Side-chain replacements in a minibinder against a BolA-like protein

The target is a BolA-like protein from Panagrolaimidae.

Target sequence: MTTQQTIKEKLELNLDTDIVQVHDLSDGCGDKYDIVVAAARFKDMNTLARHRLIHSILKQELKFAHAVTLHTFSIEEYEKAVEFQIPKKKVLESLEDPKSA

Starting minibinder sequence: SVRMFQRRIKRELAPLLREHDVTYHRIEVFERGKKVVIIVDVFSKRLRKSKLITLALSKDVNQDEVIDFLKDIIRNFVDN

A model of the two together, with the target as the first chain:
């Protein structure tokens, strides 16, 4: 199991969510991650608390990463953050035809 | 102010960095929109590795809590 997949599964389990994207920006070297996570429990948490919780969940994985960027959302925030949403099922696989409009 | 917060971070991290033979390349705090961005880029001489910490936080964060968090990230980085 890759570190990327481990991060995704740990966040899904510990935050009770399936809205987790882990992008390995180092082509598998495990050095850089861009992480998007949305969870209902974030609704009443400030951004620092969200980051702290994620770092505690991922203590070992982030120990060795050179750089990590976290984008955290409550469910309501995620619904408004269209640029971070996984396209429903079509746009990501259709890279030549990004949805304009 | 963000300049005072930046200076505070440099001052308060210094003992931890010295303890672990860590130098910093960059410690900056600036505002971006409604967020405060904190960049801490450090190098461990022992591990011969760098760590880039970037936090984008709401402006109402408690500075003590941010500094404690930065220390915890650095401690985890240097713990081998």
């Amino acid at each position: 199991m890759t570190t990327q997949q481990t991060i995704k599964e740990k966040l899904e389990l510990n935050l009770d969510t399936d809205i987790v994207q882990v992008h390995d920006l180092s082509d598998g070297c495990g050095d850089k991650y861009d992480i998007v996570v949305a969870a209902a429990r974030f609704k009443d948490m400030n951004t620092l608390a969200r980051h702290r919780l994620i770092h505690s969940i991922l203590k070992q994985e982030l120990k060795f990463a050179h750089a990590v960027t976290l984008h955290t959302f409550s469910i309501e925030e995620y619904e408004k953050a269209v640029e971070f949403q996984i396209p429903k099922k079509k746009v990501l696989e259709s890279l030549e035809d990004p949805k304009s409009a | 102010s963000v300049r005072m917060f930046q200076r505070r971070i440099k001052r308060e991290l210094a003992p931890l960095l010295r303890e672990h033979d860590v130098t910093y390349h960059r410690i900056e705090v600036f505002e971006r929109g409604k967020k405060v961005v904190i960049i801490v880029d450090v190098f461990s001489k022992r591990l011969r590795k760098s760590k880039l910490i970037t936090l984008a936080l709401s402006k109402d964060v408690n500075q003590d809590e941010v500094i404690d968090f930065l220390k915890d990230i650095i401690r985890n980085f240097v713990d081998n």

All structures here are computed, and the effects on binding are predictions drawn from them that no experiment has tested.

The first round changes binder Ala56 to Ser, and predicted binding stays about the same. Position 56 lies in the binder's third strand, where alanine only grazes target Thr47 and His51. Serine adds a hydroxyl group that could form a hydrogen bond, but it makes the same marginal contacts and finds no partner on the target. Either small side chain seems acceptable here. The starting sequence remains the working design, the one against which the next replacement is judged.

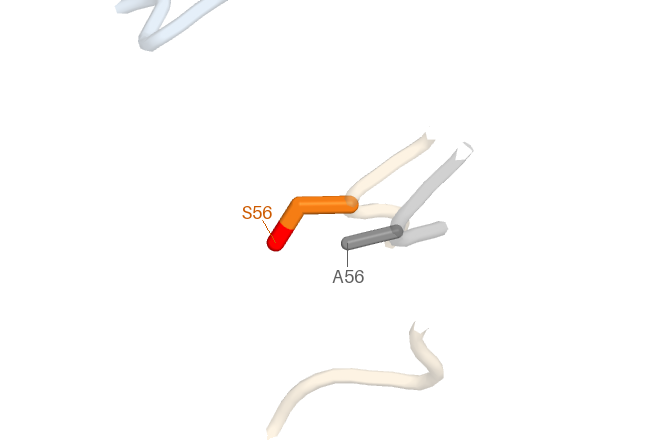
Binder Ala56 to Ser, with the old side chain in gray and the new one in orange; target residues are blue in close-ups, though none is near enough to be drawn here. Throughout, dashed lines are the polar contacts of just the one model drawn; the description keeps to bonds found in a majority of the models.

In the second round, binder Ser58 to Pro is predicted to strengthen binding greatly. Serine at this third-strand position makes a hydrogen bond through its backbone to target Thr47, whereas proline rests against that threonine. Proline has no backbone NH to donate, but its ring offers a nonpolar surface and restricts the motion of the chain. Closer packing and a stiffer backbone may together outweigh the lost bond. Pro58 enters the working design.

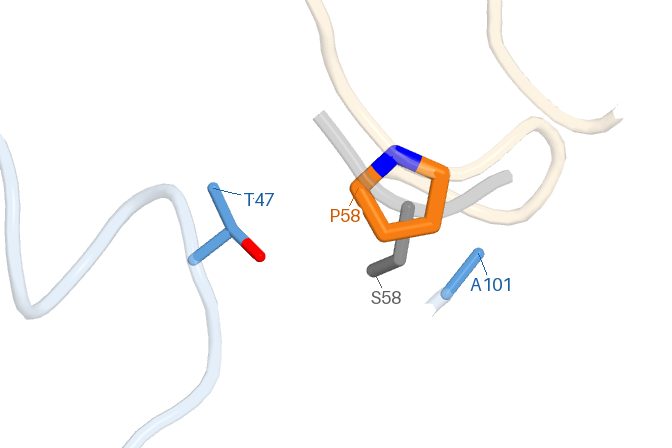
Binder Ser58 to Pro, shown with target Thr47 and Ala101.

Round three, binder Ile73 to Gln, brings a large predicted loss. The isoleucine projects from the binder's second helix and lies against target His55. With glutamine, the calculation cannot place the binder reliably, so there are no new contacts to interpret. The flat ring of a histidine can serve as a packing surface, and a branched hydrocarbon probably suits it better than a flexible polar amide does. Ile73 stays.

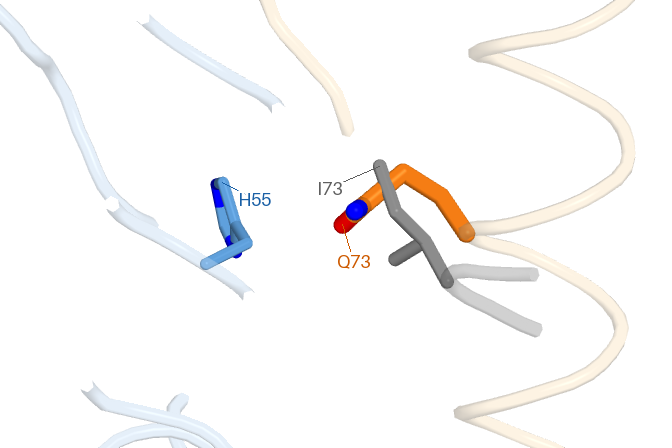
Binder Ile73 to Gln, beside target His55.

Binder Leu55 to Asn, in round four, is predicted to weaken binding. Leucine in the third strand has only a glancing contact with target His51, and asparagine forms a hydrogen bond to it. Contacts also appear elsewhere: binder Lys51 bonds to the backbone of target Lys63, binder Leu52 leans on target His66, and the backbone of binder Glu65 bonds to target Arg52. These additions do not explain the loss. One possibility is that the amide gives up more in leaving water than its new bond repays. The working design keeps leucine.

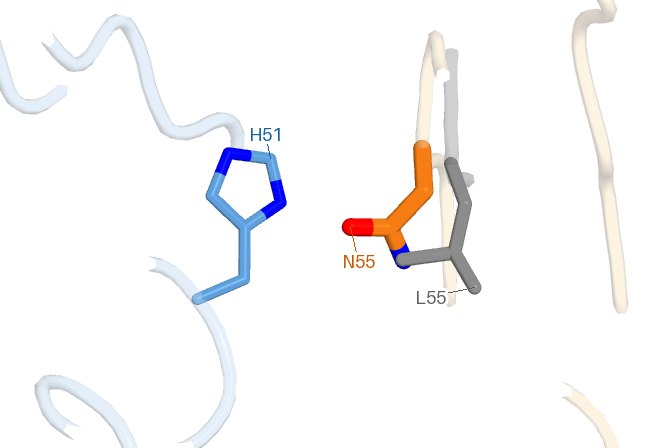
Binder Leu55 to Asn, with target His51.

Round five changes binder Asn76 to Val, which the calculation strongly disfavors. From the second helix, asparagine lies against target Lys59 and Lys63 and makes a hydrogen bond to the backbone of Lys59. Valine preserves the packing but has no polar group with which to make that bond. The bond is therefore the likely value of Asn76, although valine's modest tendency to form helices could also contribute. The replacement is dropped.

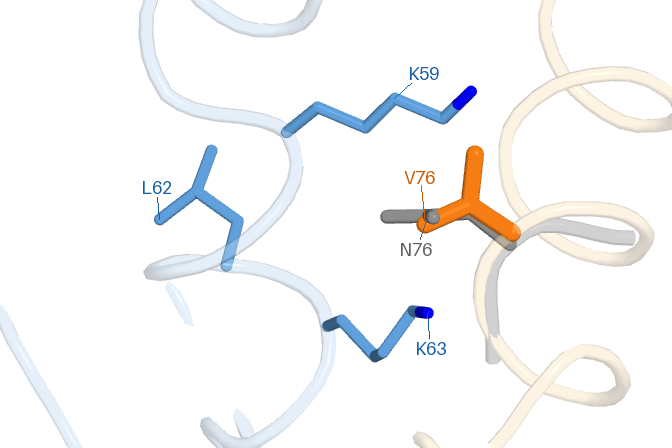
Binder Asn76 to Val, among target Lys59, Leu62 and Lys63.

With binder Asp72 to His, the sixth round's variant is predicted to bind worse. Aspartate, also on the second helix, forms a salt bridge with target Arg52. Histidine is mostly uncharged at neutral pH and holds no lasting contact with the target. The backbone of binder Glu65 picks up a hydrogen bond to the same arginine, but this apparently does not make up for the lost charge pair. Asp72 is retained.

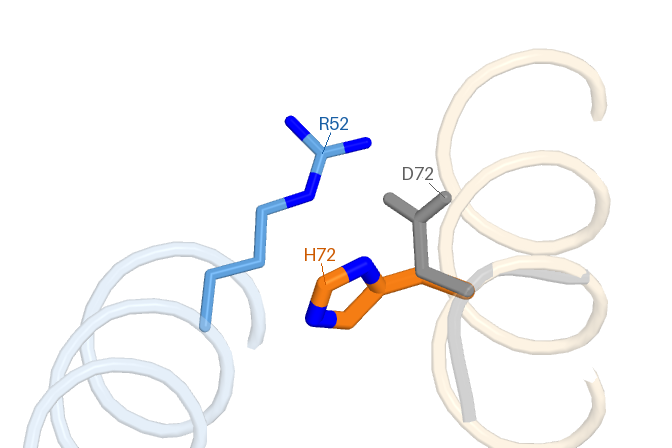
Binder Asp72 to His, next to target Arg52.

In round seven, binder Phe69 to Trp is predicted to diminish binding sharply. The phenylalanine reaches from the second helix to a patch of target helix formed by Leu48, His51, Arg52 and His55. The tryptophan variant yields no dependable bound arrangement. Both side chains are aromatic, so aromatic character alone seems insufficient, and the larger double ring may not fit the space between the helices. The working design keeps Phe69.

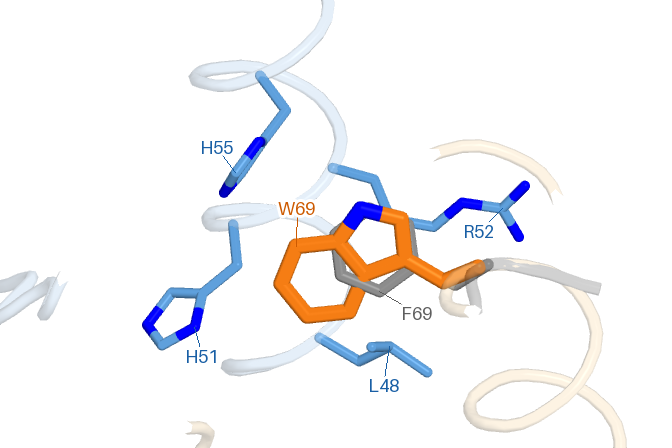
Binder Phe69 to Trp, with target Leu48, His51, Arg52 and His55.

The eighth round, binder Ser50 to Leu, leaves predicted binding essentially unchanged. Serine in the third strand hydrogen-bonds to target His66 through both its backbone and its side chain, while leucine only brushes that residue. Meanwhile, binder Lys49 settles against target Phe64, binder Lys51 bonds to the backbone of target Lys63, and binder Leu52 packs against target His66. The neighbors may be compensating for what position 50 gives up. With no predicted advantage, the replacement is not carried forward.

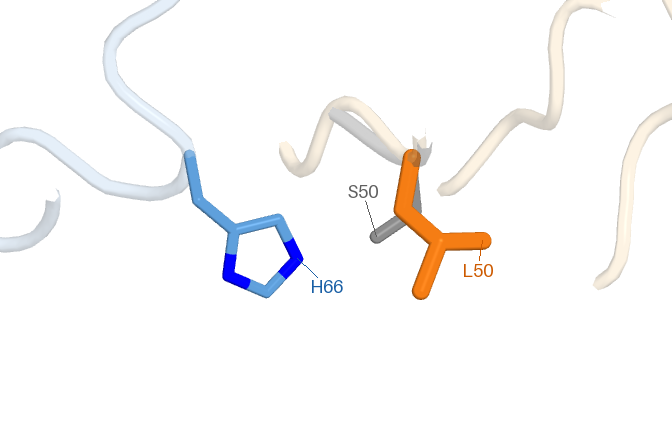
Binder Ser50 to Leu, beside target His66.

Round nine takes binder Glu65 to Val, and the predicted loss is large. Glutamate on the second helix makes only faint contact with target Leu48 and Arg52. Valine packs against that leucine and bonds through its backbone to the arginine, so the contacts do not account for the outcome. Glutamate might contribute a longer-range attraction to the positive arginine, or support the helix better than valine does. Glu65 stays, a reminder that a residue with little direct contact is not necessarily free to change.

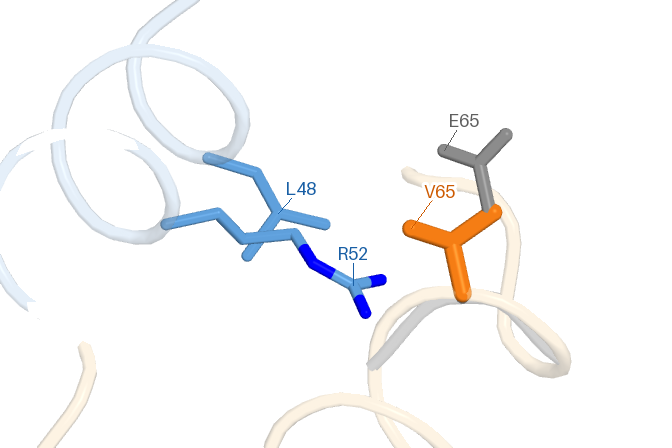
Binder Glu65 to Val, shown with target Leu48 and Arg52.

In round ten, the calculation is indifferent to binder Lys35 to Asp. This replacement reverses a charge in the second strand, where neither side chain keeps a consistent contact with the target. Elsewhere, the backbone of binder Asn76 gains a hydrogen bond to target Lys63, and binder Phe77 comes to rest on target Phe64, without a net predicted benefit. The sign of the charge at position 35 seems to matter little, and lysine remains.

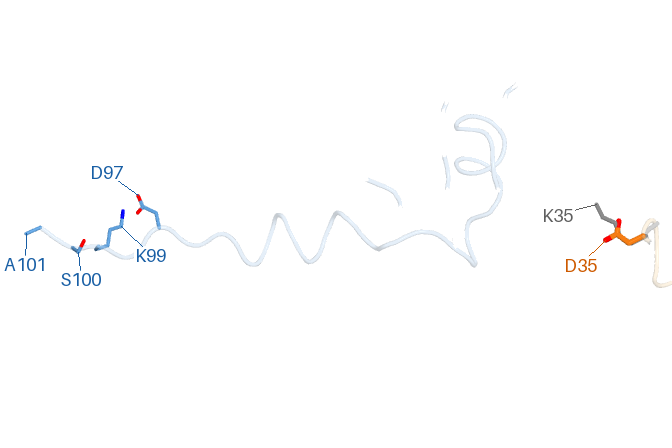
Binder Lys35 to Asp, with target Asp97, Lys99, Ser100 and Ala101.

Binder Leu57 to Arg, in round eleven, is predicted to weaken binding severely. Leucine extends from the third strand to pack against target Thr47 and Leu48. With arginine, the modeled placement of the binder is too uncertain to read contacts from. The target's leucine and the methyl group of its threonine make a largely nonpolar surface, which is probably a poor setting for a long side chain with a charged, strongly hydrated tip. Leu57 is kept.

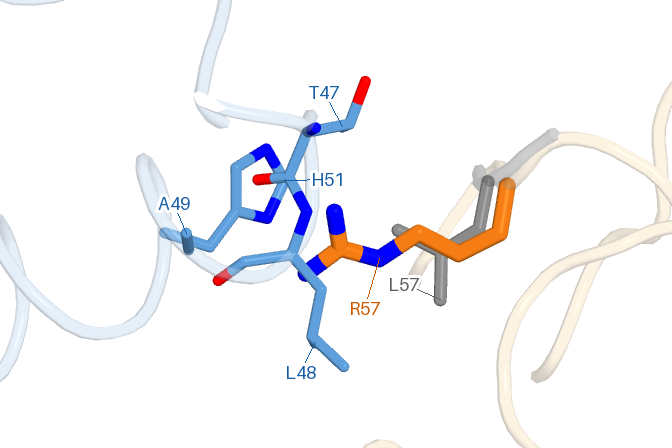
Binder Leu57 to Arg, with the variant laid onto the earlier design's pose, near target Thr47, Leu48, Ala49 and His51.

The twelfth round changes binder Lys51 to Arg, and the variant is predicted to bind much worse. Lysine reaches from the third strand to make hydrogen bonds with the target backbone at Leu62 and Ala65. Arginine keeps the bond to Ala65 and loses the one to Leu62. Because the positive charge is preserved, geometry is the likelier cause: lysine's compact ammonium group may fit between backbone carbonyls in a way that arginine's broad, flat guanidinium cannot. The working design retains lysine.

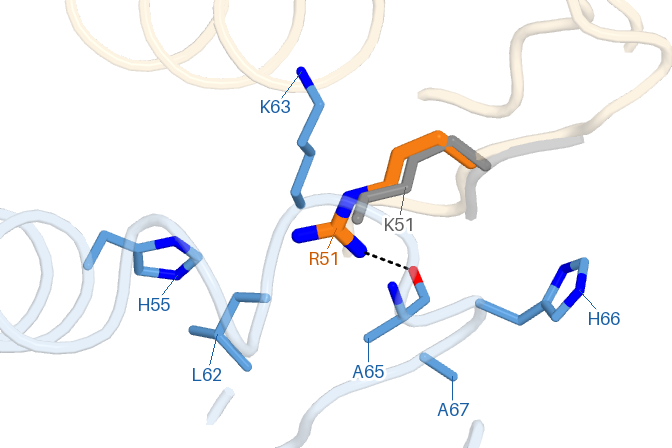
Binder Lys51 to Arg, among target His55, Leu62, Lys63, Ala65, His66 and Ala67.

In round thirteen, binder Asn80 to Gln is predicted to boost binding. This residue ends the binder's chain, in a loop, and as asparagine it scarcely reaches target Lys63 and Phe64. Glutamine packs against both and forms a hydrogen bond to the backbone of Lys63. The two side chains carry the same amide, so the extra methylene group plausibly supplies the reach needed to use it. Gln80 joins Pro58 in the working design.

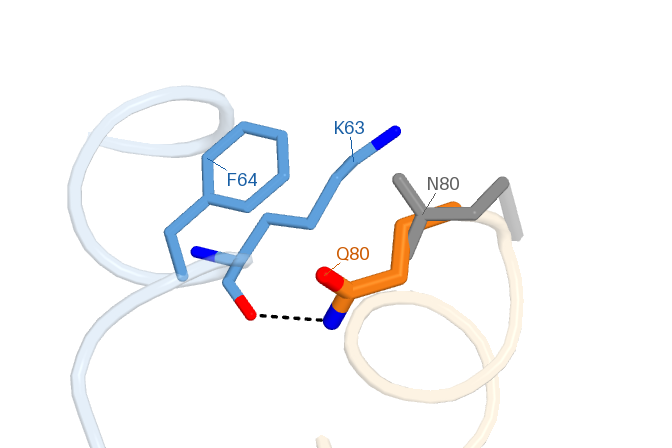
Binder Asn80 to Gln, next to target Lys63 and Phe64.

Round fourteen, binder Phe69 to Val, is heavily disfavored by the calculation. Valine still meets target Leu48 and Arg52, but the contacts that phenylalanine makes with target His51 and His55 disappear, and the binder shifts on the target. A small hydrophobic side chain appears unable to span this patch. Taken with the tryptophan result, this suggests a site that is selective about size and shape. Phenylalanine stays.

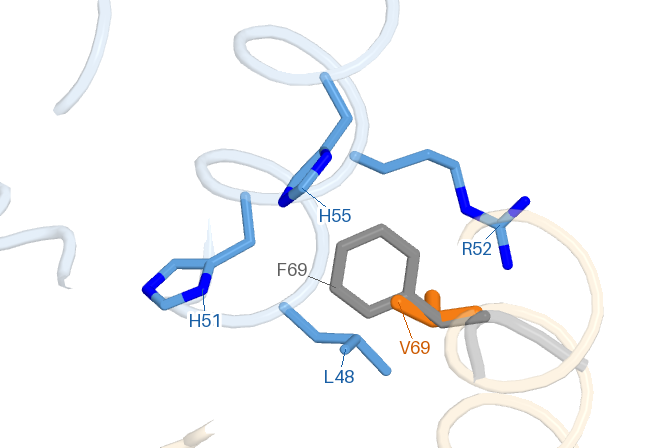
Binder Phe69 to Val, shown with target Leu48, His51, Arg52 and His55.

Changing binder Phe69 to Glu in round fifteen gives a large predicted loss. Glutamate lies against target Leu48 and Arg52 and even forms a salt bridge with the arginine, but like valine it loses target His51 and His55. The new charge pair apparently cannot substitute for a well-fitted ring, perhaps in part because binder Asp72 already offers that arginine a partner. The replacement is set aside.

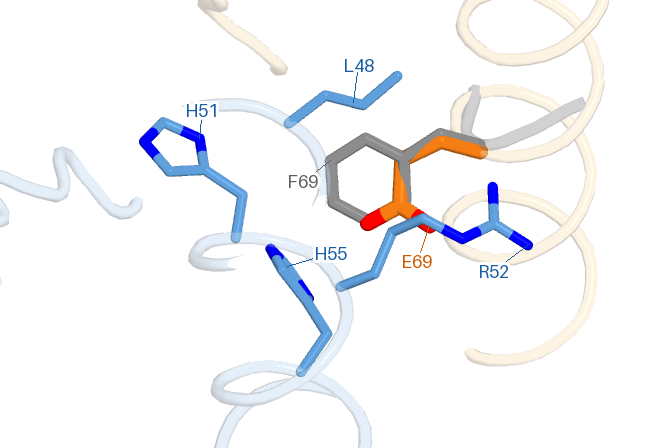
Binder Phe69 to Glu, among target Leu48, His51, Arg52 and His55.

In round sixteen, binder Leu17 to Glu makes no appreciable difference to predicted binding. The position is in the first helix, and neither residue engages the target in a sustained way, which probably explains why so large a chemical change has so little effect. This does not establish whether the binder's own stability is affected. Leu17 is left in place.

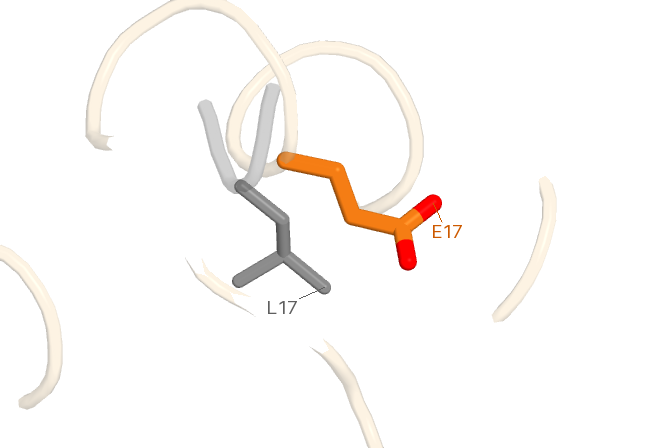
Binder Leu17 to Glu, with no target residue close enough to be drawn.

The best design of the series carries Ser58 to Pro and Asn80 to Gln. It is predicted to bind far better than the starting design, and its interface is modeled with confidence.

Final minibinder sequence: SVRMFQRRIKRELAPLLREHDVTYHRIEVFERGKKVVIIVDVFSKRLRKSKLITLALPKDVNQDEVIDFLKDIIRNFVDQ

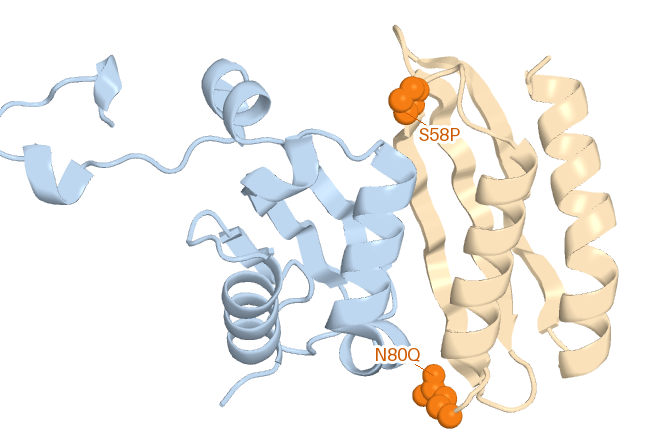
The whole final complex, with the target in pale blue, the binder in pale orange and the side chains that differ from the start as orange spheres.

The predictions favor a binder that covers the target's helical surface between Thr47 and Phe64 and pairs with the backbone just beyond it. On the binder's second helix, they favor phenylalanine at 69 to span target Leu48, His51, Arg52 and His55, and a nonpolar isoleucine at 73 against target His55. Beside this packing, binder Asp72 supplies a negative charge for target Arg52, and binder Asn76 supplies an amide for the backbone of target Lys59. At the end of the binder, the longer amide of Gln80 is preferred for reaching target Lys63 and Phe64. Binder Asp79 also pairs with that lysine in the final model, though no replacement tests it.

Along the binder's third strand, the predictions favor lysine at 51 for the target backbone at Leu62 and Ala65, leucine at 57 for target Thr47 and Leu48, and proline at 58 against target Thr47. Binder Leu52, also untested, bonds backbone to backbone with target His66 and rests against target Ala67. Binder positions 17, 35, 50 and 56 each tolerate the one alternative tried.

The calculation disfavors polar or charged replacements at binder Leu55, Leu57 and Ile73, a larger, smaller or acidic side chain at Phe69, valine at Glu65 or Asn76, histidine at Asp72, and even arginine at Lys51. An added hydrogen bond or salt bridge is no guarantee of a predicted gain. What the models favor is keeping the closely fitted center of the interface intact while improving the packing at its edges.